The target is an Hpt domain-containing protein from Devosia sp.

Target sequence: MVSQVLRKSEKTEERPAQRPIDMVHLSRQSLGDPGLEEEILRMFDQLAAAYVGRLRGAVKDDDTLLSLHSLKGASAGVGARAIASLTSEAEAEFRLEGKLSGERLADISMAVEEVRTYISELLGD

Starting nanobody, numbered sequentially like the target: QVQLQESGGGLVQAGGSLRLSCAASGTISSIEIMGWYRQAPGKEREFVATIDYSGLAVYADSVKGRFTISRDNAKNTVYLQMNSLKPEDTAVYYCAVLGSESDDSPDFSFYWGQGTQVTVSS

In silico complex, binder last:
């Protein structure tokens, strides 16, 4: 039974925080233009907030699926991998079970806020 | 390969209107976001407007109330209706698309058009 010790060790290891956005990916998407990177990040900041708001207020199943799909696509495009993964999992679960759990929504919301904070710090806002 | 074809640019007097179009074609299989960026002489390229598949639009502050973005999902085409044009709107306008060439393993990428010139004279 070594798994307990390994899990505790790995959680307490001092590693650099994984960046919320893959900046190498984003640089490729923006043609290597730093000004364009900034504009894409500002666009994503607004869209991500709007999608989370739609998820919190969604009444119809179609609205939930559209918002999850849109957030997944936008996140993948800018290199926000954690959001893309969480939304992909939530979309798959929703298609199977017909619901978006409060835990899933909380995880997505937290990942979005982490990215938005990173963008704010990167852009000096 | 993905192809973006912009049209609708030109010369217009201040206060006038133009409508830009951009059609996406080729190997693109799904398109999540379509939009417009612009680059004025001597300046960096800047965001103008985007619209997602569901119709959610986002605008730069400098164009809110004057520009309207829309899309036709059946034609994979995005439009920018530009009203009350000002000399500071003079720029090359670039179509941008966030989409994927694969249905099975979607790897969403940004695609960029060649640009269309908009010139607003005083």
């Amino acid at each position: 039974m070594v798994s307990q010790v390994l899990r505790k060790s790995e959680k307490t290891e001092e590693r650099p925080a994984q960046r919320p956005i893959d900046m190498v990916h984003l640089s490729r998407q923006s043609l290597g233009d730093p000004g364009l990177e900034e504009e894409i990040l500002r666009m994503f900041d607004q869209l991500a907030a709007a999608y989370v708001g739609r998820l919190r207020g969604a009444v119809k199943d179609d609205d939930t699926l559209l918002s999850l799909h849109s957030l997944k696509g936008a996140s993948a495009g800018v290199g926000a991998r954690a959001i893309a993964s969480l939304t992909s999992e939530a979309e798959a679960e929703f298609r199977l079970e017909g619901k978006l759990s409060g835990e899933r929504l909380a995880d997505i919301s937290m990942a979005v806020e982490e990215v938005r904070t990173y963008i704010s710090e990167l852009l000096g806002d | 390969q993905v192809q973006l074809q912009e049209s609708g640019g030109g010369l217009v007097q201040a206060g006038g209107s133009l409508r830009l179009s951009c059609a996406a074609s080729g190997t693109i299989s799904s398109i999540e976001i379509m939009g417009w960026y612009r680059q004025a002489p001597g300046k960096e390229r800047e965001f103008v407007a985007t619209i997602d598949y569901s119709g959610l639009a986002v605008y730069a502050d400098s164009v809110k109330g004057r520009f309207t973005i829309s899309r036709d999902n059946a034609k994979n085409t995005v439009y920018l209706q530009m009203n009350s044009l000002k000399p500071e709107d003079t720029a090359v306008y670039y179509c941008a698309v966030l989409g994927s060439e694969s249905d099975d393993s979607p790897d969403f990428s940004f695609y960029w058009g060649q640009g269309t010139q908009v010139t607003v004279s005083s």

The structures and binding effects described here are computed predictions, not measurements.

## Mutant 1

Problem: With the starting nanobody as the template, what does E32N in CDR1 do?

Solution: It ranks better and becomes the template. Glutamate hydrogen-bonds to target H69 and S70, whereas asparagine bonds to the S70 backbone and rests against G73. A shorter, neutral side chain may fit closer to this helix.

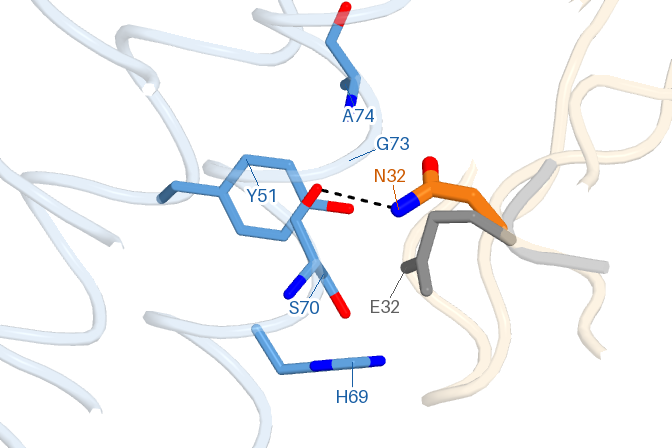
E32N near target H69, S70 and G73, with the old side chain gray, the new one orange and target residues blue. These views use one predicted model apiece and draw its polar contacts as dashes; a bond that most other predictions lack is treated as absent in the text.

## Mutant 2

Problem: How does S109Y in CDR3 fare?

Solution: It ranks about level, so the template stays. Tyrosine lies against target Q29, which serine only grazes, but that contact brings no evident benefit.

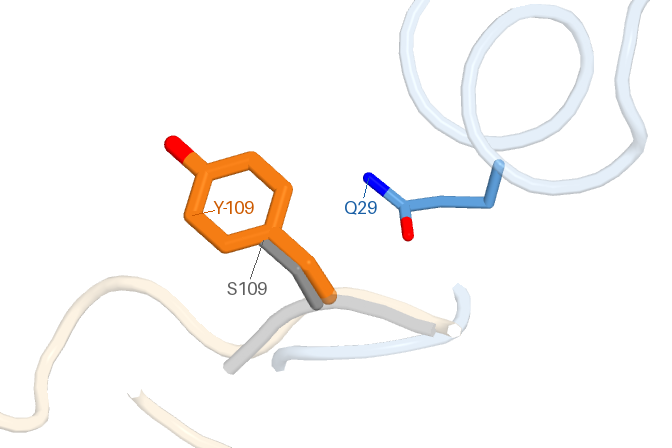
S109Y beside target Q29.

## Mutant 3

Problem: What happens when L56D puts a charge into CDR2?

Solution: The calculation strongly disfavors it. Leucine covers target L47, A50 and Y51, while aspartate merely brushes R54. Binder D52 gains a salt bridge to target R54, but losing the hydrophobic packing probably matters more.

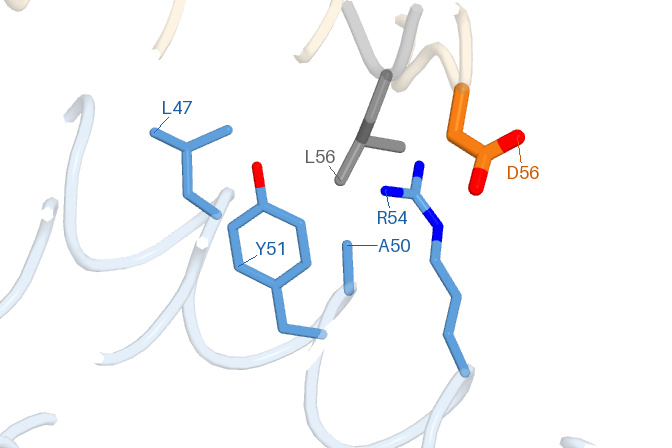
L56D with target L47, A50, Y51 and R54.

## Mutant 4

Problem: What about L56P at the same position?

Solution: It comes out behind in the prediction. Proline meets target R54 but gives up L47, A50 and Y51. Although nonpolar, its ring seems to lack the reach of leucine, which stays.

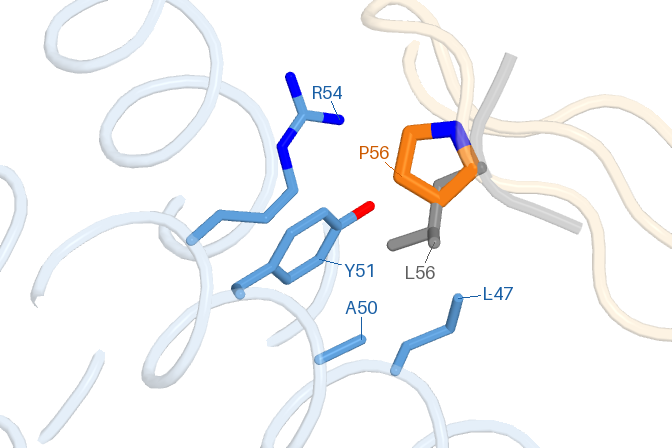
L56P with target L47, A50, Y51 and R54.

## Mutant 5

Problem: How does Y53N+S54T+L56G+Y59D, all in CDR2, compare with the template?

Solution: It ranks far worse. Binder N53 trades packing against target L66 for a hydrogen bond to S70. Binder T54 preserves serine's contacts, and D59 has no lasting partner. Glycine vacates the patch that binder L56 covers, a plausible cause, though the changes are not separated here.

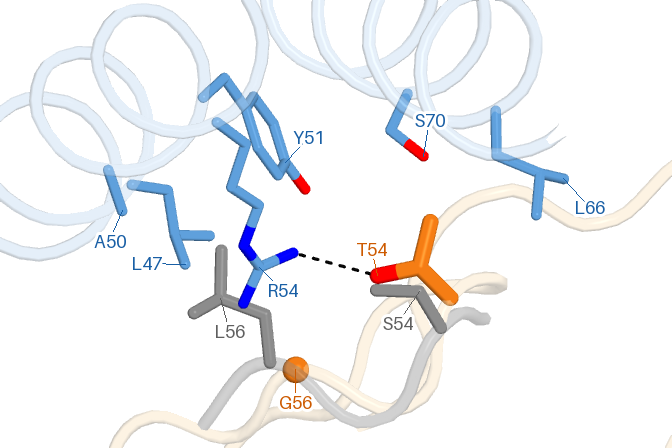
S54T+L56G near target L47, Y51, R54 and L66.

## Mutant 6

Problem: What follows from L56Q+Y59W+L98D+F108W, across CDR2 and CDR3?

Solution: The predicted effect is strongly negative. No reliable complex emerges, so the new contacts are unknown. Replacing two interface leucines with polar residues may contribute, since the template's L98 sits against target A74 and G77 and its L56 covers the patch around target L47.

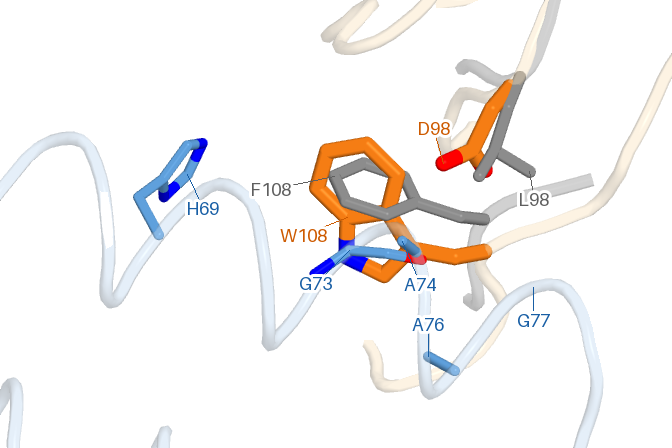
L98D+F108W near target G73, A74, A76 and G77.

## Mutant 7

Problem: What does removing a CDR2 hydroxyl with S54A do?

Solution: The mutant ranks worse. Alanine still touches target L66 but cannot make serine's hydrogen bond to target R54, suggesting that this bond is useful.

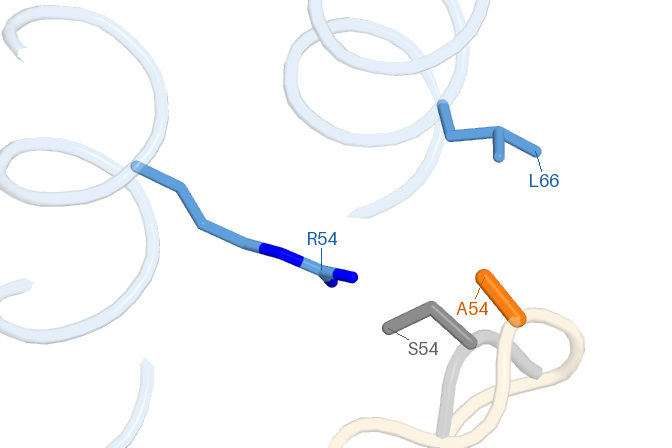
S54A beside target R54 and L66.

## Mutant 8

Problem: How does an acid fare there, in S54D?

Solution: It comes out far behind in the prediction, and serine stays. Aspartate forms a salt bridge with target R54 but loses L66, while binder L56 slips off target A50 and binder L98 off target G77. The charge pair may not repay the disturbed packing and the cost of shedding water.

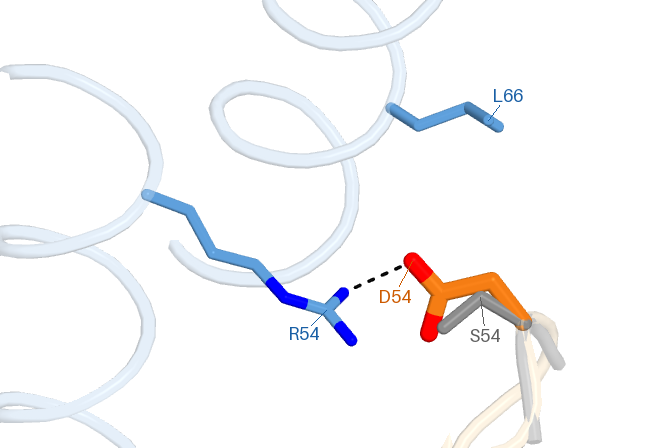
S54D near target R54 and L66, with the old binder laid onto the new pose.

## Mutant 9

Problem: What is the effect of I33L, a swap of isomers in CDR1?

Solution: It is strongly favored by the calculation and joins E32N in the template. Both side chains touch target M43 and L47, so the local contacts do not explain the gain. Elsewhere, binder D52 gains a salt bridge to target R54, and the backbone of binder Y59 hydrogen-bonds to target Q46. Leucine's different branching may let the binder settle better.

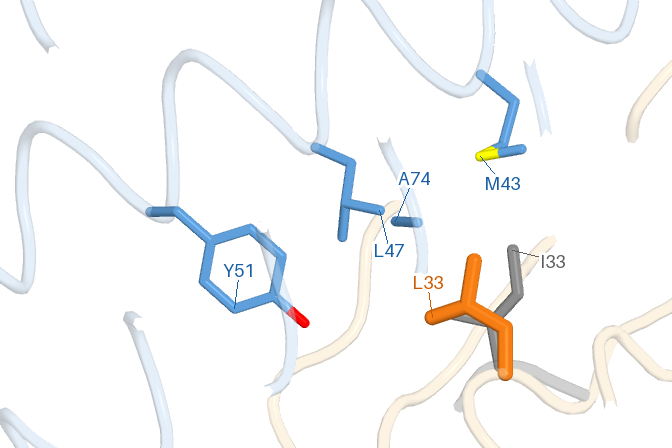
I33L with target M43, L47, Y51 and A74.

## Mutant 10

Problem: Where does N32W+S54T+S109A+F110V, spanning all three CDRs, rank?

Solution: It ranks far worse. Binder W32 loses the hydrogen bond to target S70. Binder V110 keeps its backbone bond to target Q29 but sheds phenylalanine's packing against Q29, I40, M43 and V78. Either loss could matter, while T54 and A109 in the binder keep their predecessors' contacts.

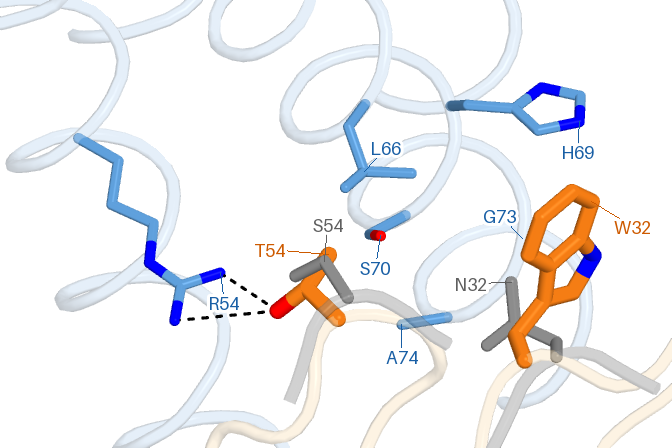
N32W+S54T near target R54, L66, S70 and G73.

## Mutant 11

Problem: What comes of enlarging a CDR3 side chain with L98W?

Solution: The predicted effect is large and negative. Tryptophan retains target A74 and G77 and also reaches I40, M43 and V78. However, the binder loses its D52 salt bridge and Y59 backbone bond, so the bulky ring may push other parts of the interface out of place.

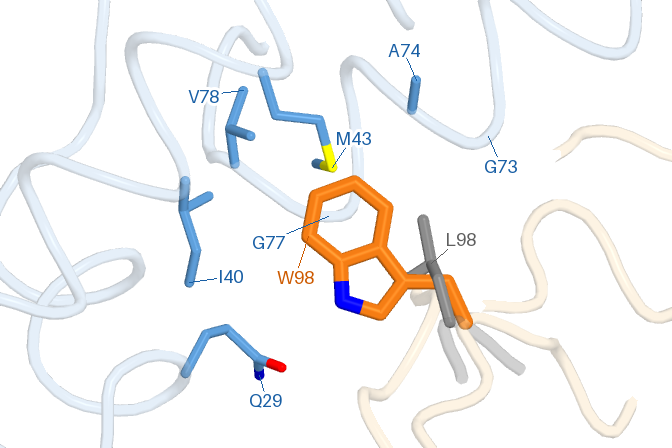
L98W among target I40, M43, A74, G77 and V78.

## Mutant 12

Problem: What does adding a hydroxyl with F108Y do in CDR3?

Solution: The prediction is essentially unchanged, and the template keeps phenylalanine. Either ring lies against target G73, and the hydroxyl finds no new partner.

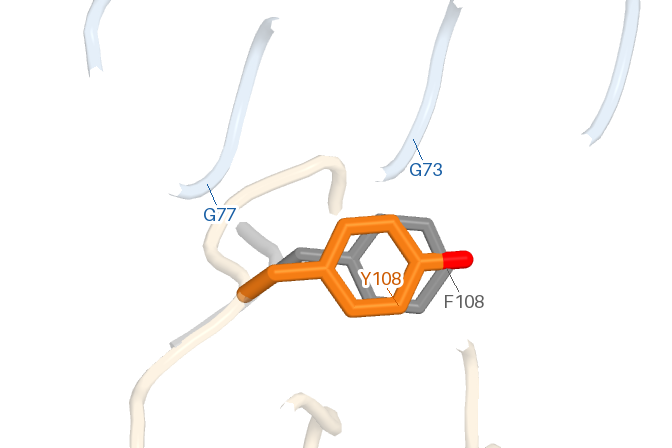
F108Y beside target G73 and G77.

## Mutant 13

Problem: How does the small, polar side chain of L98S fare?

Solution: It is disfavored by the calculation. Serine makes no lasting contact where leucine meets target A74 and G77, and a new backbone bond from binder F108 to target H25 does not compensate. Together with L98W, this suggests a site suited to a medium-sized hydrophobic residue.

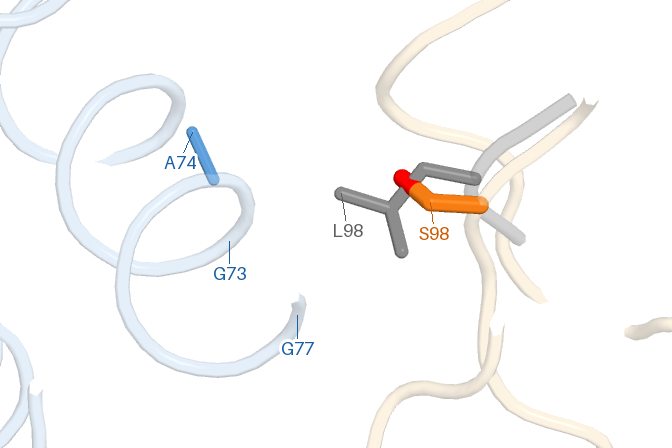
L98S near target G73, A74 and G77.

## Mutant 14

Problem: What follows from V58I+D107E+F108Y+S109Y, across CDR2 and CDR3?

Solution: It comes out ahead in the prediction, and all four changes enter the template. Binder I58 keeps valine's contacts with target Q46 and L47. In CDR3, E107 grazes target R81, Y108 covers target A76 as well as G73, and Y109 leans on target Q29. Each tyrosine is neutral alone on an earlier template, so the gain may come from the other changes or from the combination.

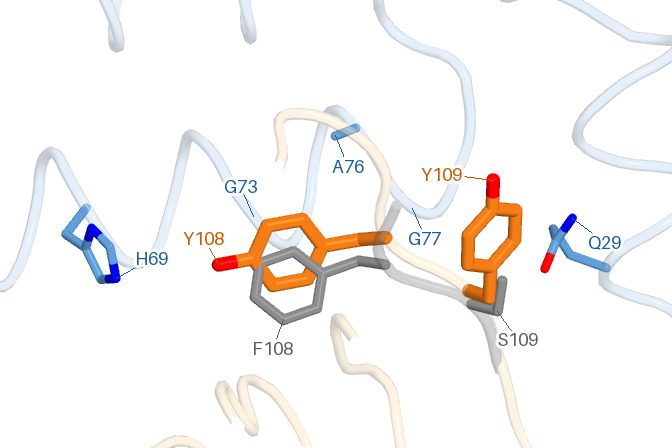
F108Y+S109Y near target Q29, G73 and A76.

## Mutant 15

Problem: How does Y53L+S54M+P106E+E107P, in the same loops, compare?

Solution: The predicted effect is negative. Binder M54 lies against target R54 and L66 without serine's hydrogen bond. The other changed positions have marginal contacts at most, before or after. The lost bond echoes S54A, although moving a proline could also reshape CDR3.

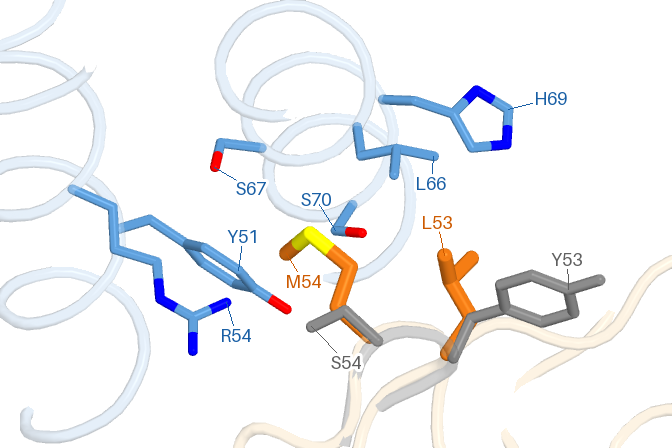
Y53L+S54M near target R54, L66 and S70.

## Mutant 16

Problem: What happens with S29Y+N32E+L33I+I58V, a new CDR1 tyrosine plus three reversions?

Solution: It ranks far worse. Binder position 29 stays out of steady contact, and binder E32 bonds to target H69 instead of the S70 backbone. Binder I33 exchanges target M43 for A74, while binder V58 keeps the same partners. Undoing the individually favored E32N and I33L is the likely cost.

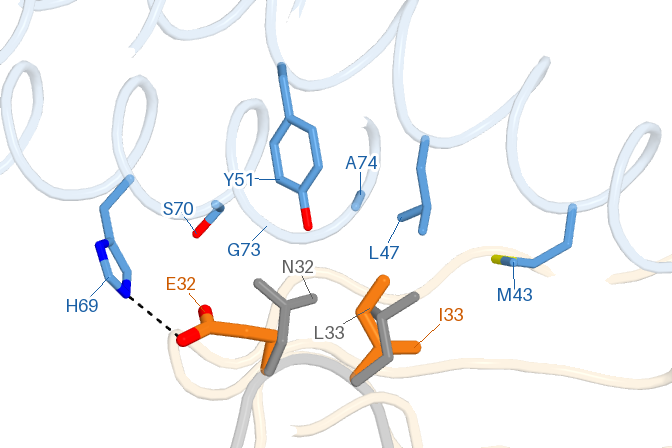
N32E+L33I near target M43, L47, H69 and S70.

## Mutant 17

Problem: What does Y59R, a positive charge in CDR2, do?

Solution: The calculation is about indifferent, so the template stays. Tyrosine only skims target Q46 and arginine finds no stable partner, consistent with a peripheral side chain.

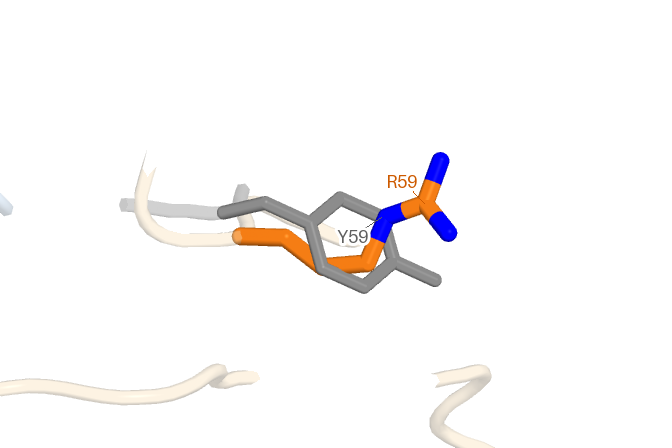
Y59R, with no target residue close enough to draw.

## Mutant 18

Problem: How does L56E+I58Y+Y59T+F110T, in CDR2 and CDR3, fare?

Solution: It is strongly disfavored by the calculation, and the complex is too uncertain to assign contacts. Polar replacements for binder L56 and F110 plausibly remove hydrophobic packing around target L47 and I40, but no single change can be blamed.

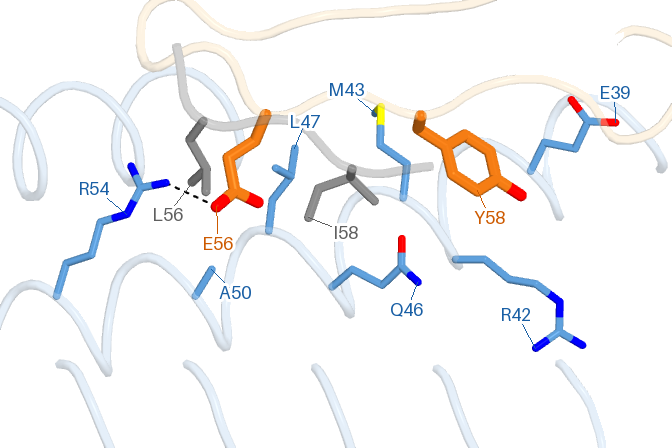
L56E+I58Y near target Q46, L47, A50 and R54.

## What the predictions favor

The best design is mutant 14, which carries E32N+I33L+V58I+D107E+F108Y+S109Y. It ranks far better than the start and has a confidently predicted interface.

Final sequence: QVQLQESGGGLVQAGGSLRLSCAASGTISSINLMGWYRQAPGKEREFVATIDYSGLAIYADSVKGRFTISRDNAKNTVYLQMNSLKPEDTAVYYCAVLGSESDDSPEYYFYWGQGTQVTVSS

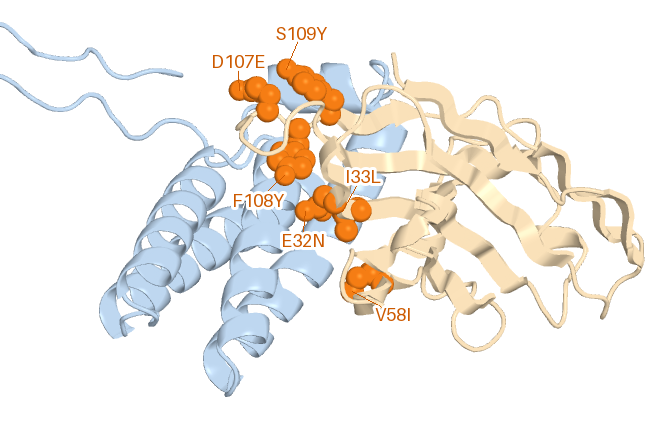
The final complex, with the target pale blue, the binder pale orange and side chains that differ from the start as orange spheres.

The predictions favor well-fitted hydrophobic side chains against the target's helices. Leucine suits binder position 33 against target M43 and L47, position 56 against target L47, A50 and Y51, and position 98 against target A74 and G77. Binder I58 and the aromatic Y108, Y109 and F110 extend this surface, though their individual value is less clear. Framework Y37, R45, F47 and W112, never varied, cover the region around target L36, E39 and M43.

For hydrogen bonding, the predictions favor small, neutral residues at binder positions 32 and 54: asparagine for the backbone of target S70, and serine for target R54. The binder also keeps bonds from D52 to target Y51, and from the F110 backbone and W112 to target Q29.

They disfavor aspartate or proline at binder position 56, alanine or aspartate at 54, and tryptophan or serine at 98. An added salt bridge or a broader contact does not improve predicted binding in these mutants when existing packing is lost along the way.